Shaping a nanobody against a DUF2170 domain-containing protein

The surface this nanobody covers is a stretch of beta strands, with a loop and parts of helices alongside, on a DUF2170 domain-containing protein from Vibrionaceae. Hydrophobic side chains there mingle with serines and several acidic residues.

Target sequence: MWNAKELAQSLNSEKFQAEAITESSLSVVVKQHAELPIAMVIQDQFMFAEAILSPVADVHNSDLLNRKLLSVTKYLSLSSFAIEKIDDQLCYVILGESSSSSTLENVELELETLARNALEVAELIEDHNQENEGK

Starting nanobody sequence: QVQLAESGGGLVQPGGSLRLSCSASGGSSFFYSMGWYRQAPGKQRELVASIYYLRFTTTNYADSVKGRFTISRDNVEKRVYLEMNNLKPEDTAVYYCNARRGTTEYWGQGTQVTVSS

Here is the predicted structure of the unmutated complex.
Amino acid sequence: MWNAKELAQSLNSEKFQAEAITESSLSVVVKQHAELPIAMVIQDQFMFAEAILSPVADVHNSDLLNRKLLSVTKYLSLSSFAIEKIDDQLCYVILGESSSSSTLENVELELETLARNALEVAELIEDHNQENEGK
Amino acid sequence: QVQLAESGGGLVQPGGSLRLSCSASGGSSFFYSMGWYRQAPGKQRELVASIYYLRFTTTNYADSVKGRFTISRDNVEKRVYLEMNNLKPEDTAVYYCNARRGTTEYWGQGTQVTVSS
């Protein structure tokens, strides 16, 4: 099973810049996907990867966006959506879940896939906001 | 459009301190990263410090500034700061604010920091 320090030291440094924050959490910057930052948490037999997409308050017509995100989530490999409270505000997040016993190769696939999906969804949110501007 | 504005540069003696500030305006101000780069004459622009918007506050520093510089942010005023302590002549450069949203990267106009006796 991974711990945060071991994983941070094992990730391919040409693709990832990783730093353990606690024994159970680390940050990972994905160099080849716009240096998107991902937070990882390792809790027992589970591992979670998360990127913040946008505060809900910055989104026009968030109810409609919620429906759009729910409609596309099954077509995004290794990624799903949630709304979480971060720093006293609600944020859209994109996340991936895996076993804390996953191989290094699978962890790196999860990270790259999450970063790619996050950037695509960020564009979707920007387009949504432009279409709904003035409301 | 998004505009980044730096302030706080100036002339200071070796061992002195400065605080740089960067504010973002225009459009959405959500950025998953903000940071500072610097460029001295005849050198390539280099990362100084970054701060990332994650569940946990996460920062990255160039080795040459670790322990002397501190990056922080203020979500209320939507600003990022660079506290520079124990300044050295080698820190002399134009300092640029940087921010990232989606695949887009934004840059400020720069503020001069000069460390000289």

All structures and outcomes here are computed rather than measured, so they are plausible but untested predictions. Numbering is sequential along each chain and follows no antibody scheme. Every substitution is in the binder, whose three binding loops are called CDR1, CDR2 and CDR3. Each mutant is made from, and compared with, the best design so far, initially the starting sequence.

1. Should the Y53L mutant be considered a downgrade from the starting design? Prediction: Yes, a large downgrade. In CDR2, Tyr53 rests against target Ile52 and hydrogen bonds to target Gln89. Leucine keeps the hydrophobic character but has neither the ring nor the hydroxyl, which may be why the mutant cannot be placed reliably on the target. Tyr53 stays.

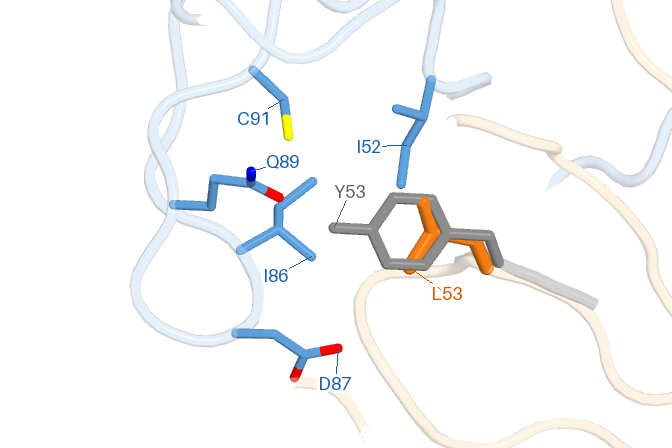
Y53L near target Ile52, Ile86 and Gln89, with the old side chain gray, the new one orange and target residues blue. These views use one predicted model apiece and draw its polar contacts as dashes; the text follows the consensus of the predictions, so the two can differ.

2. Would the mutant with Y53H, L54Q and R101N be a stronger or a weaker candidate for binding? Prediction: Much weaker, it seems. Besides replacing Tyr53, it removes Leu54, which lies against target Pro37, Ile38 and Ala39, and CDR3's Arg101, whose salt bridge to target Glu126 a neutral asparagine cannot reproduce. No dependable binding arrangement emerges, and no single substitution can be blamed. None is kept.

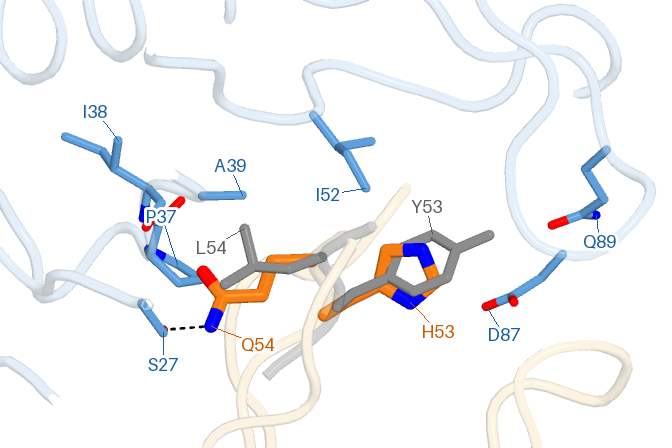
L54Q and Y53H with target Pro37, Ile38, Ala39, Ile52 and Gln89.

3. Is complex formation favoured or disfavoured by L54V, R55Y and G102L together? Prediction: Strongly disfavoured. Arg55 in CDR2 forms salt bridges with target Glu50 and Glu84, and tyrosine lacks the charge to do so. Valine also shortens position 54, while leucine adds bulk where CDR3's Gly102 grazes target Ala34, Leu119 and Ala122. Any of these could matter, since the mutant's placement is uncertain, and all are dropped.

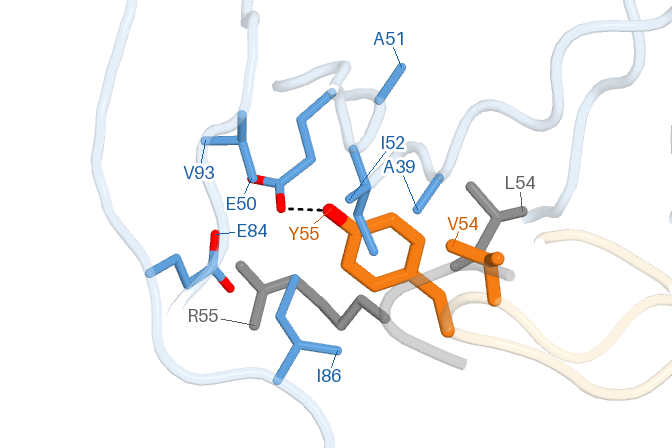
R55Y and L54V with target Ala39, Glu50, Ile52 and Glu84.

4. Does R55Y alone push the binder's affinity up or down? Prediction: Down, by a wide margin. Replacing Arg55 is enough to leave the nanobody without a convincing position on the target. The likely reason is that tyrosine, although it can hydrogen bond, cannot balance the negative charges of target Glu50 and Glu84. Arginine stays.

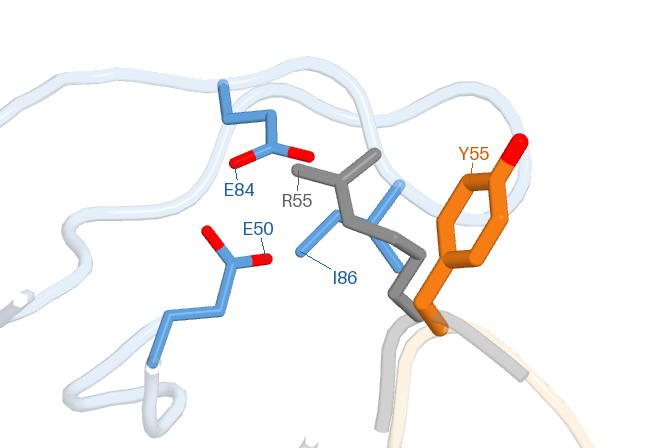
R55Y with target Glu50, Glu84 and Ile86.

5. Compare the mutant carrying F56Y, T58V and G102R with the best design so far: which binds more tightly? Prediction: The best design so far does. In its CDR2, Phe56 touches target Ser25 and Thr58 touches target Ser27. The mutant adds a hydroxyl at 56, removes one at 58 and puts a long, charged side chain at 102. Its contacts are too uncertain to explain the decline, and it is set aside.

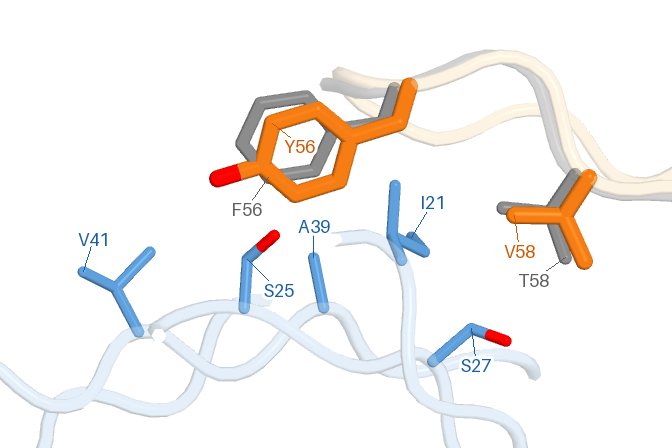
F56Y and T58V with target Ile21, Ser25, Ser27, Ala39 and Val41.

6. Should R55G count as a downgrade from the best design so far? Prediction: Yes, a severe one. Glycine removes the whole side chain that reaches target Glu50 and Glu84, and no well-defined complex results. Since both a bulky and a tiny neutral replacement fare badly, loss of the salt bridges is a more plausible cause than crowding. The starting design is retained.

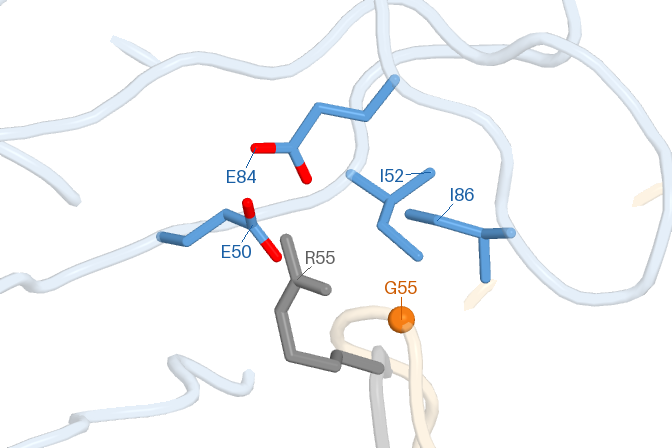
R55G laid onto the earlier design's pose, with target Glu50, Ile52, Glu84 and Ile86.

7. Would F30I, R55L and F56M make a stronger or a weaker candidate? Prediction: Far weaker, it appears. Phe30 in CDR1 lies along the target strand from Ile52 to Pro55. This mutant gives up that ring, the Phe56 ring and the Arg55 charge, and its orientation is unresolved. Losing Arg55 could account for the result by itself, so little can be concluded about the rings. All three residues stay as they were.

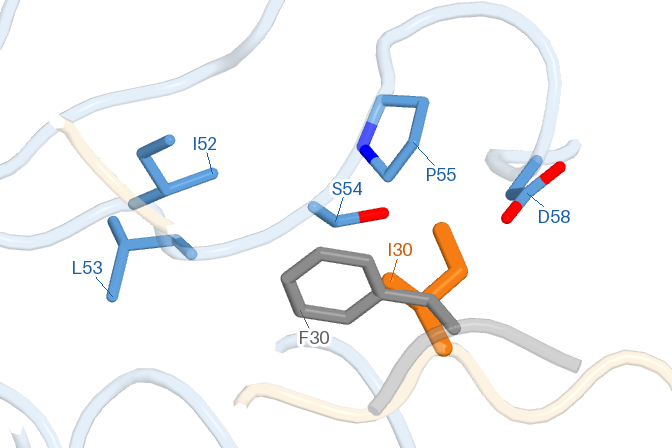
F30I laid onto the earlier design's pose, with target Ile52, Leu53, Ser54 and Pro55.

8. Do Y53R, R55Y and T104A favour or disfavour formation of the complex? Prediction: They disfavour it heavily. Tyrosine and arginine trade places in CDR2, while Thr104 in CDR3 has no lasting target contact to lose. Net charge is preserved, yet no trustworthy fit is found. This is consistent with the charge needing to sit at position 55, although the other substitutions may contribute. The mutant is discarded.

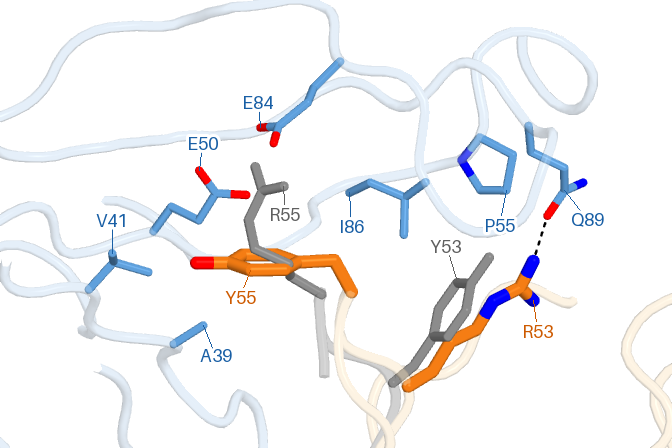
R55Y and Y53R with target Glu50, Glu84, Ile86 and Gln89.

9. In your opinion, do S28N, Y32R and Y53K move affinity up or down? Prediction: Sharply down. In CDR1, Ser28 only brushes target Asp58, but Tyr32 hydrogen bonds to the backbone of target Ala34 and leans on target Leu36 and Pro37. With both tyrosines replaced, the binding geometry becomes unclear. Extra positive charge apparently does not compensate, even on an acidic surface, though the individual effects cannot be separated. Nothing is carried forward.

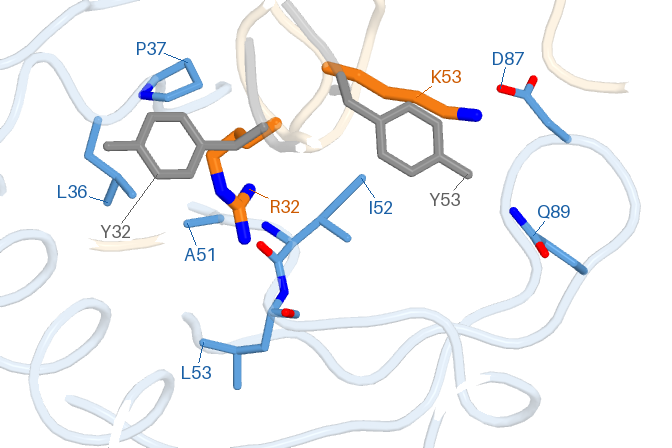
Y32R and Y53K laid onto the earlier design's pose, with target Leu36, Pro37, Ile52 and Gln89.

10. Between the L54N mutant and the best design so far, which binds more tightly? Prediction: The L54N mutant. Leucine touches target Pro37, Ile38 and Ala39, whereas asparagine keeps only Pro37. The gains appear elsewhere: binder Tyr32 settles against target Ala34, binder Tyr52 hydrogen bonds to target Glu35, and binder Arg55 meets target Ile86. A compact polar residue may let the loops seat better, though its own contacts do not explain the improvement. L54N is carried forward.

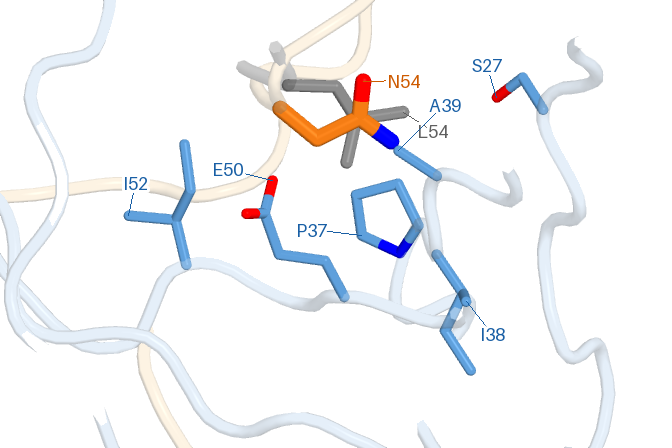
L54N with target Ser27, Pro37, Ile38 and Ala39.

11. Is adding S29K a downgrade from the best design so far? Prediction: No, essentially a lateral move. Ser29 in CDR1 makes only glancing contact with target Asp58. Lysine could in principle pair with that acid, but it forms no persistent contact, suggesting that this position is peripheral. S29K is not kept.

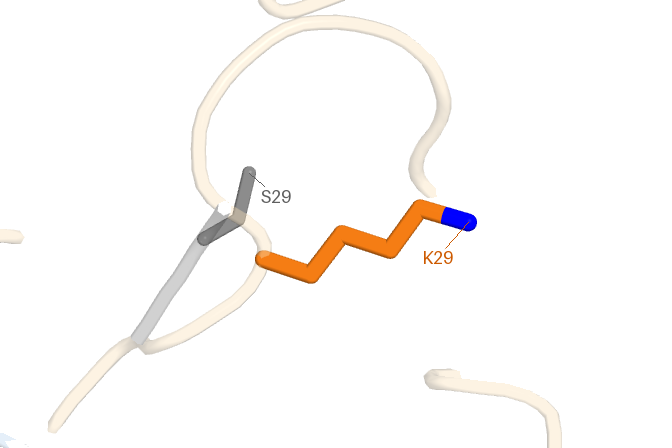
S29K, with no target residue close enough to be drawn.

12. Would adding S33N, S50A and G102A give a stronger or a weaker candidate? Prediction: Stronger, it seems. Ser33 in CDR1 has no stable partner, whereas Asn33 hydrogen bonds to the backbone of target Ala34 and Glu35. Ala50 in CDR2 gives up a faint contact with target Glu35. Where Gly102 skims the surface, Ala102 nestles against Ala122, Glu123 and Glu126 on a target helix. Both Asn33 and Ala102 plausibly help, but neither is tried alone. All three substitutions join L54N in the best design so far.

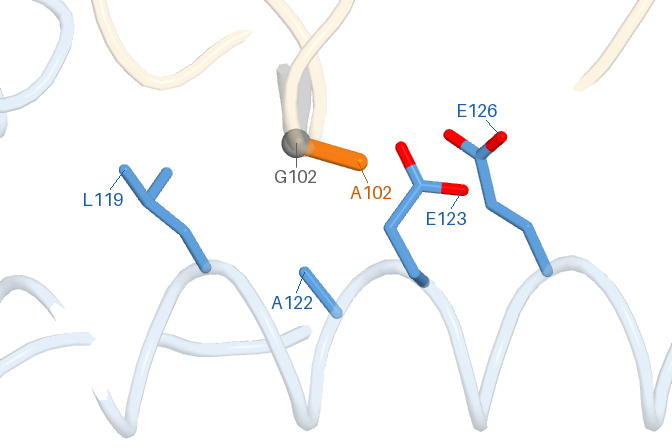
G102A with target Leu119, Ala122, Glu123 and Glu126.

13. Is complex formation favoured or disfavoured by F30V, Y52R and N54I? Prediction: Greatly disfavoured. In the best design so far, Asn54 now hydrogen bonds to target Ser27 and the backbone of target Ile38, which an isoleucine side chain cannot do. Also replaced are Phe30 and Tyr52, the latter covering target Val29 and Pro37 while bonding to Glu35. The mutant has no credible docked position and the causes remain entangled, so it is dropped.

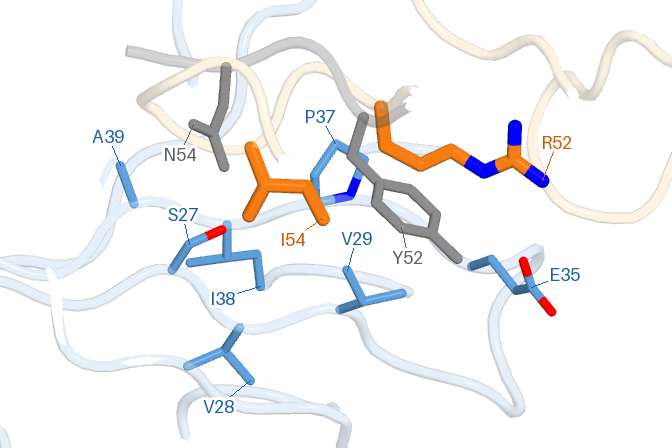
N54I and Y52R laid onto the earlier design's pose, with target Ser27, Val29, Glu35, Pro37 and Ile38.

14. Would you expect F30L to push affinity up or down? Prediction: Down. Phe30 spans target Ile52, Leu53 and Pro55, but leucine reaches only Pro55. Binder Asn33 also exchanges its bonds to the target backbone for one to the Glu35 side chain, and binder Tyr52 loses its bond to that glutamate. The broad ring probably helps hold neighbouring residues in place as well as covering the strand. Phe30 stays.

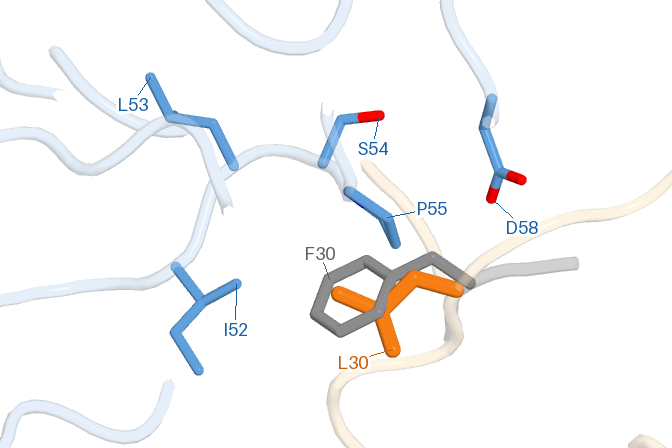
F30L with target Ile52, Leu53, Ser54 and Pro55.

15. Set the mutant with S28A, F30P and F56L beside the best design so far: which binds more tightly? Prediction: The best design so far, by a long way. Ala28 touches target Asp58 and Asn129 but lacks the hydrogen bond Ser28 now makes to Asp58. Pro30 contacts target Leu53 to Pro55, missing Ile52. Phe56 now covers target Ile21, Ser25, Leu26, Ala39 and Val41, and leucine falls short of Val41. Binder Asn33, Tyr52 and Asn54 also lose contacts, so several losses may add up. The mutant is not adopted.

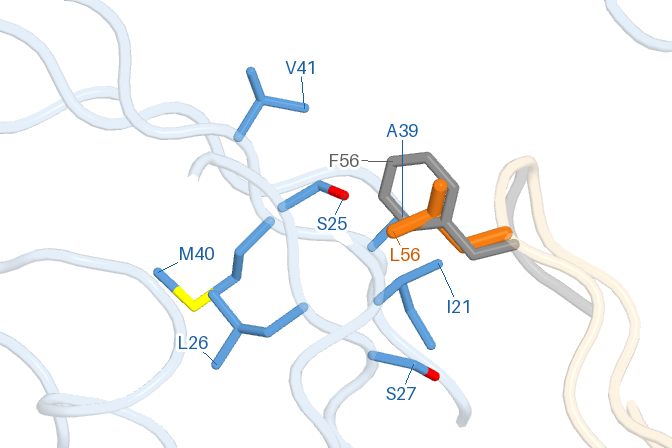
F56L with target Ile21, Ser25, Leu26, Ala39 and Val41.

16. Should the F56Q mutant be regarded as a downgrade from the best design so far? Prediction: Yes, a downgrade. Of the largely hydrophobic patch under Phe56, glutamine retains only target Ile21. Binder Asn54 loses its bond to the backbone of target Ile38, and binder Ala102 parts from target Glu126. A flexible polar side chain appears to cover this patch less well than a flat ring, and Phe56 is kept.

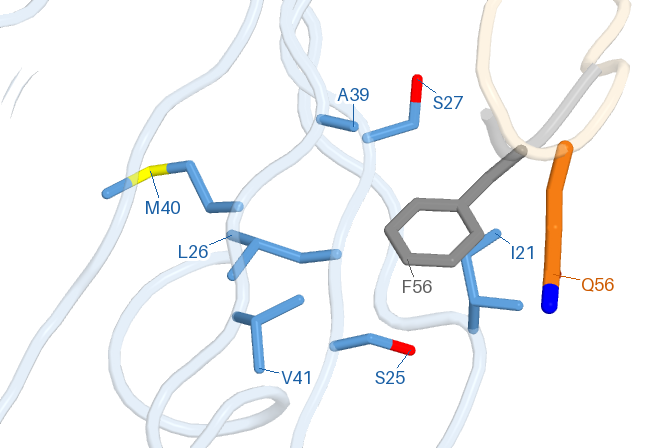
F56Q with target Ile21, Ser25, Leu26, Ala39 and Val41.

The best design overall is mutant 12, carrying S33N, S50A, L54N and G102A. It is predicted to be a far better candidate than the starting nanobody, with moderate confidence in its modelled interface.

Final sequence: QVQLAESGGGLVQPGGSLRLSCSASGGSSFFYNMGWYRQAPGKQRELVAAIYYNRFTTTNYADSVKGRFTISRDNVEKRVYLEMNNLKPEDTAVYYCNARRATTEYWGQGTQVTVSS

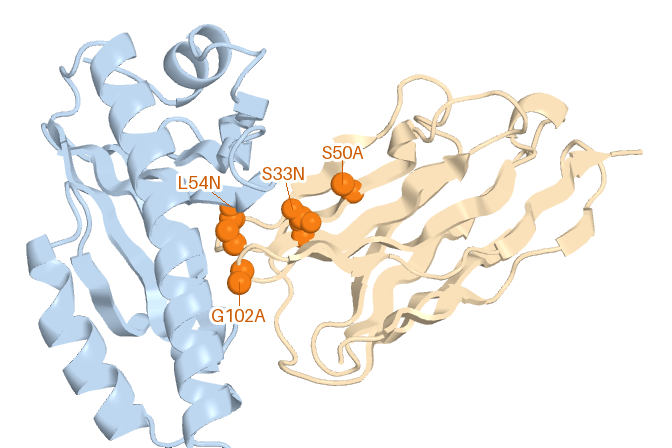
The whole final complex, with the target pale blue, the binder pale orange and the side chains that differ from the start as orange spheres.

What does this target want from a binder? The predictions favour arginine at binder position 55, paired with target Glu50 and Glu84, and aromatic rings over the target's strands: Phe30 along Ile52 to Pro55, Phe56 on the patch around Ile21 and Val41, and Tyr53, which starts out beside target Ile52. Single substitutions support each of these choices. Asparagine is preferred to leucine at 54, where it ultimately hydrogen bonds to target Ser27 and the Ile38 backbone.

Asn33, Ala50 and Ala102 are favoured as a group, bringing an amide to the target backbone and a methyl group to the helix. Binder Tyr32, Tyr52 and Arg100 surround target Ala34 to Pro37, while binder Arg101 and Thr103 engage target Glu126 and Glu123, though none of these five is tested alone.

The predictions argue against neutralising position 55, trading the rings at 30, 53 or 56 for smaller or more flexible side chains, and counting on added positive charge to help without a well-placed acidic partner.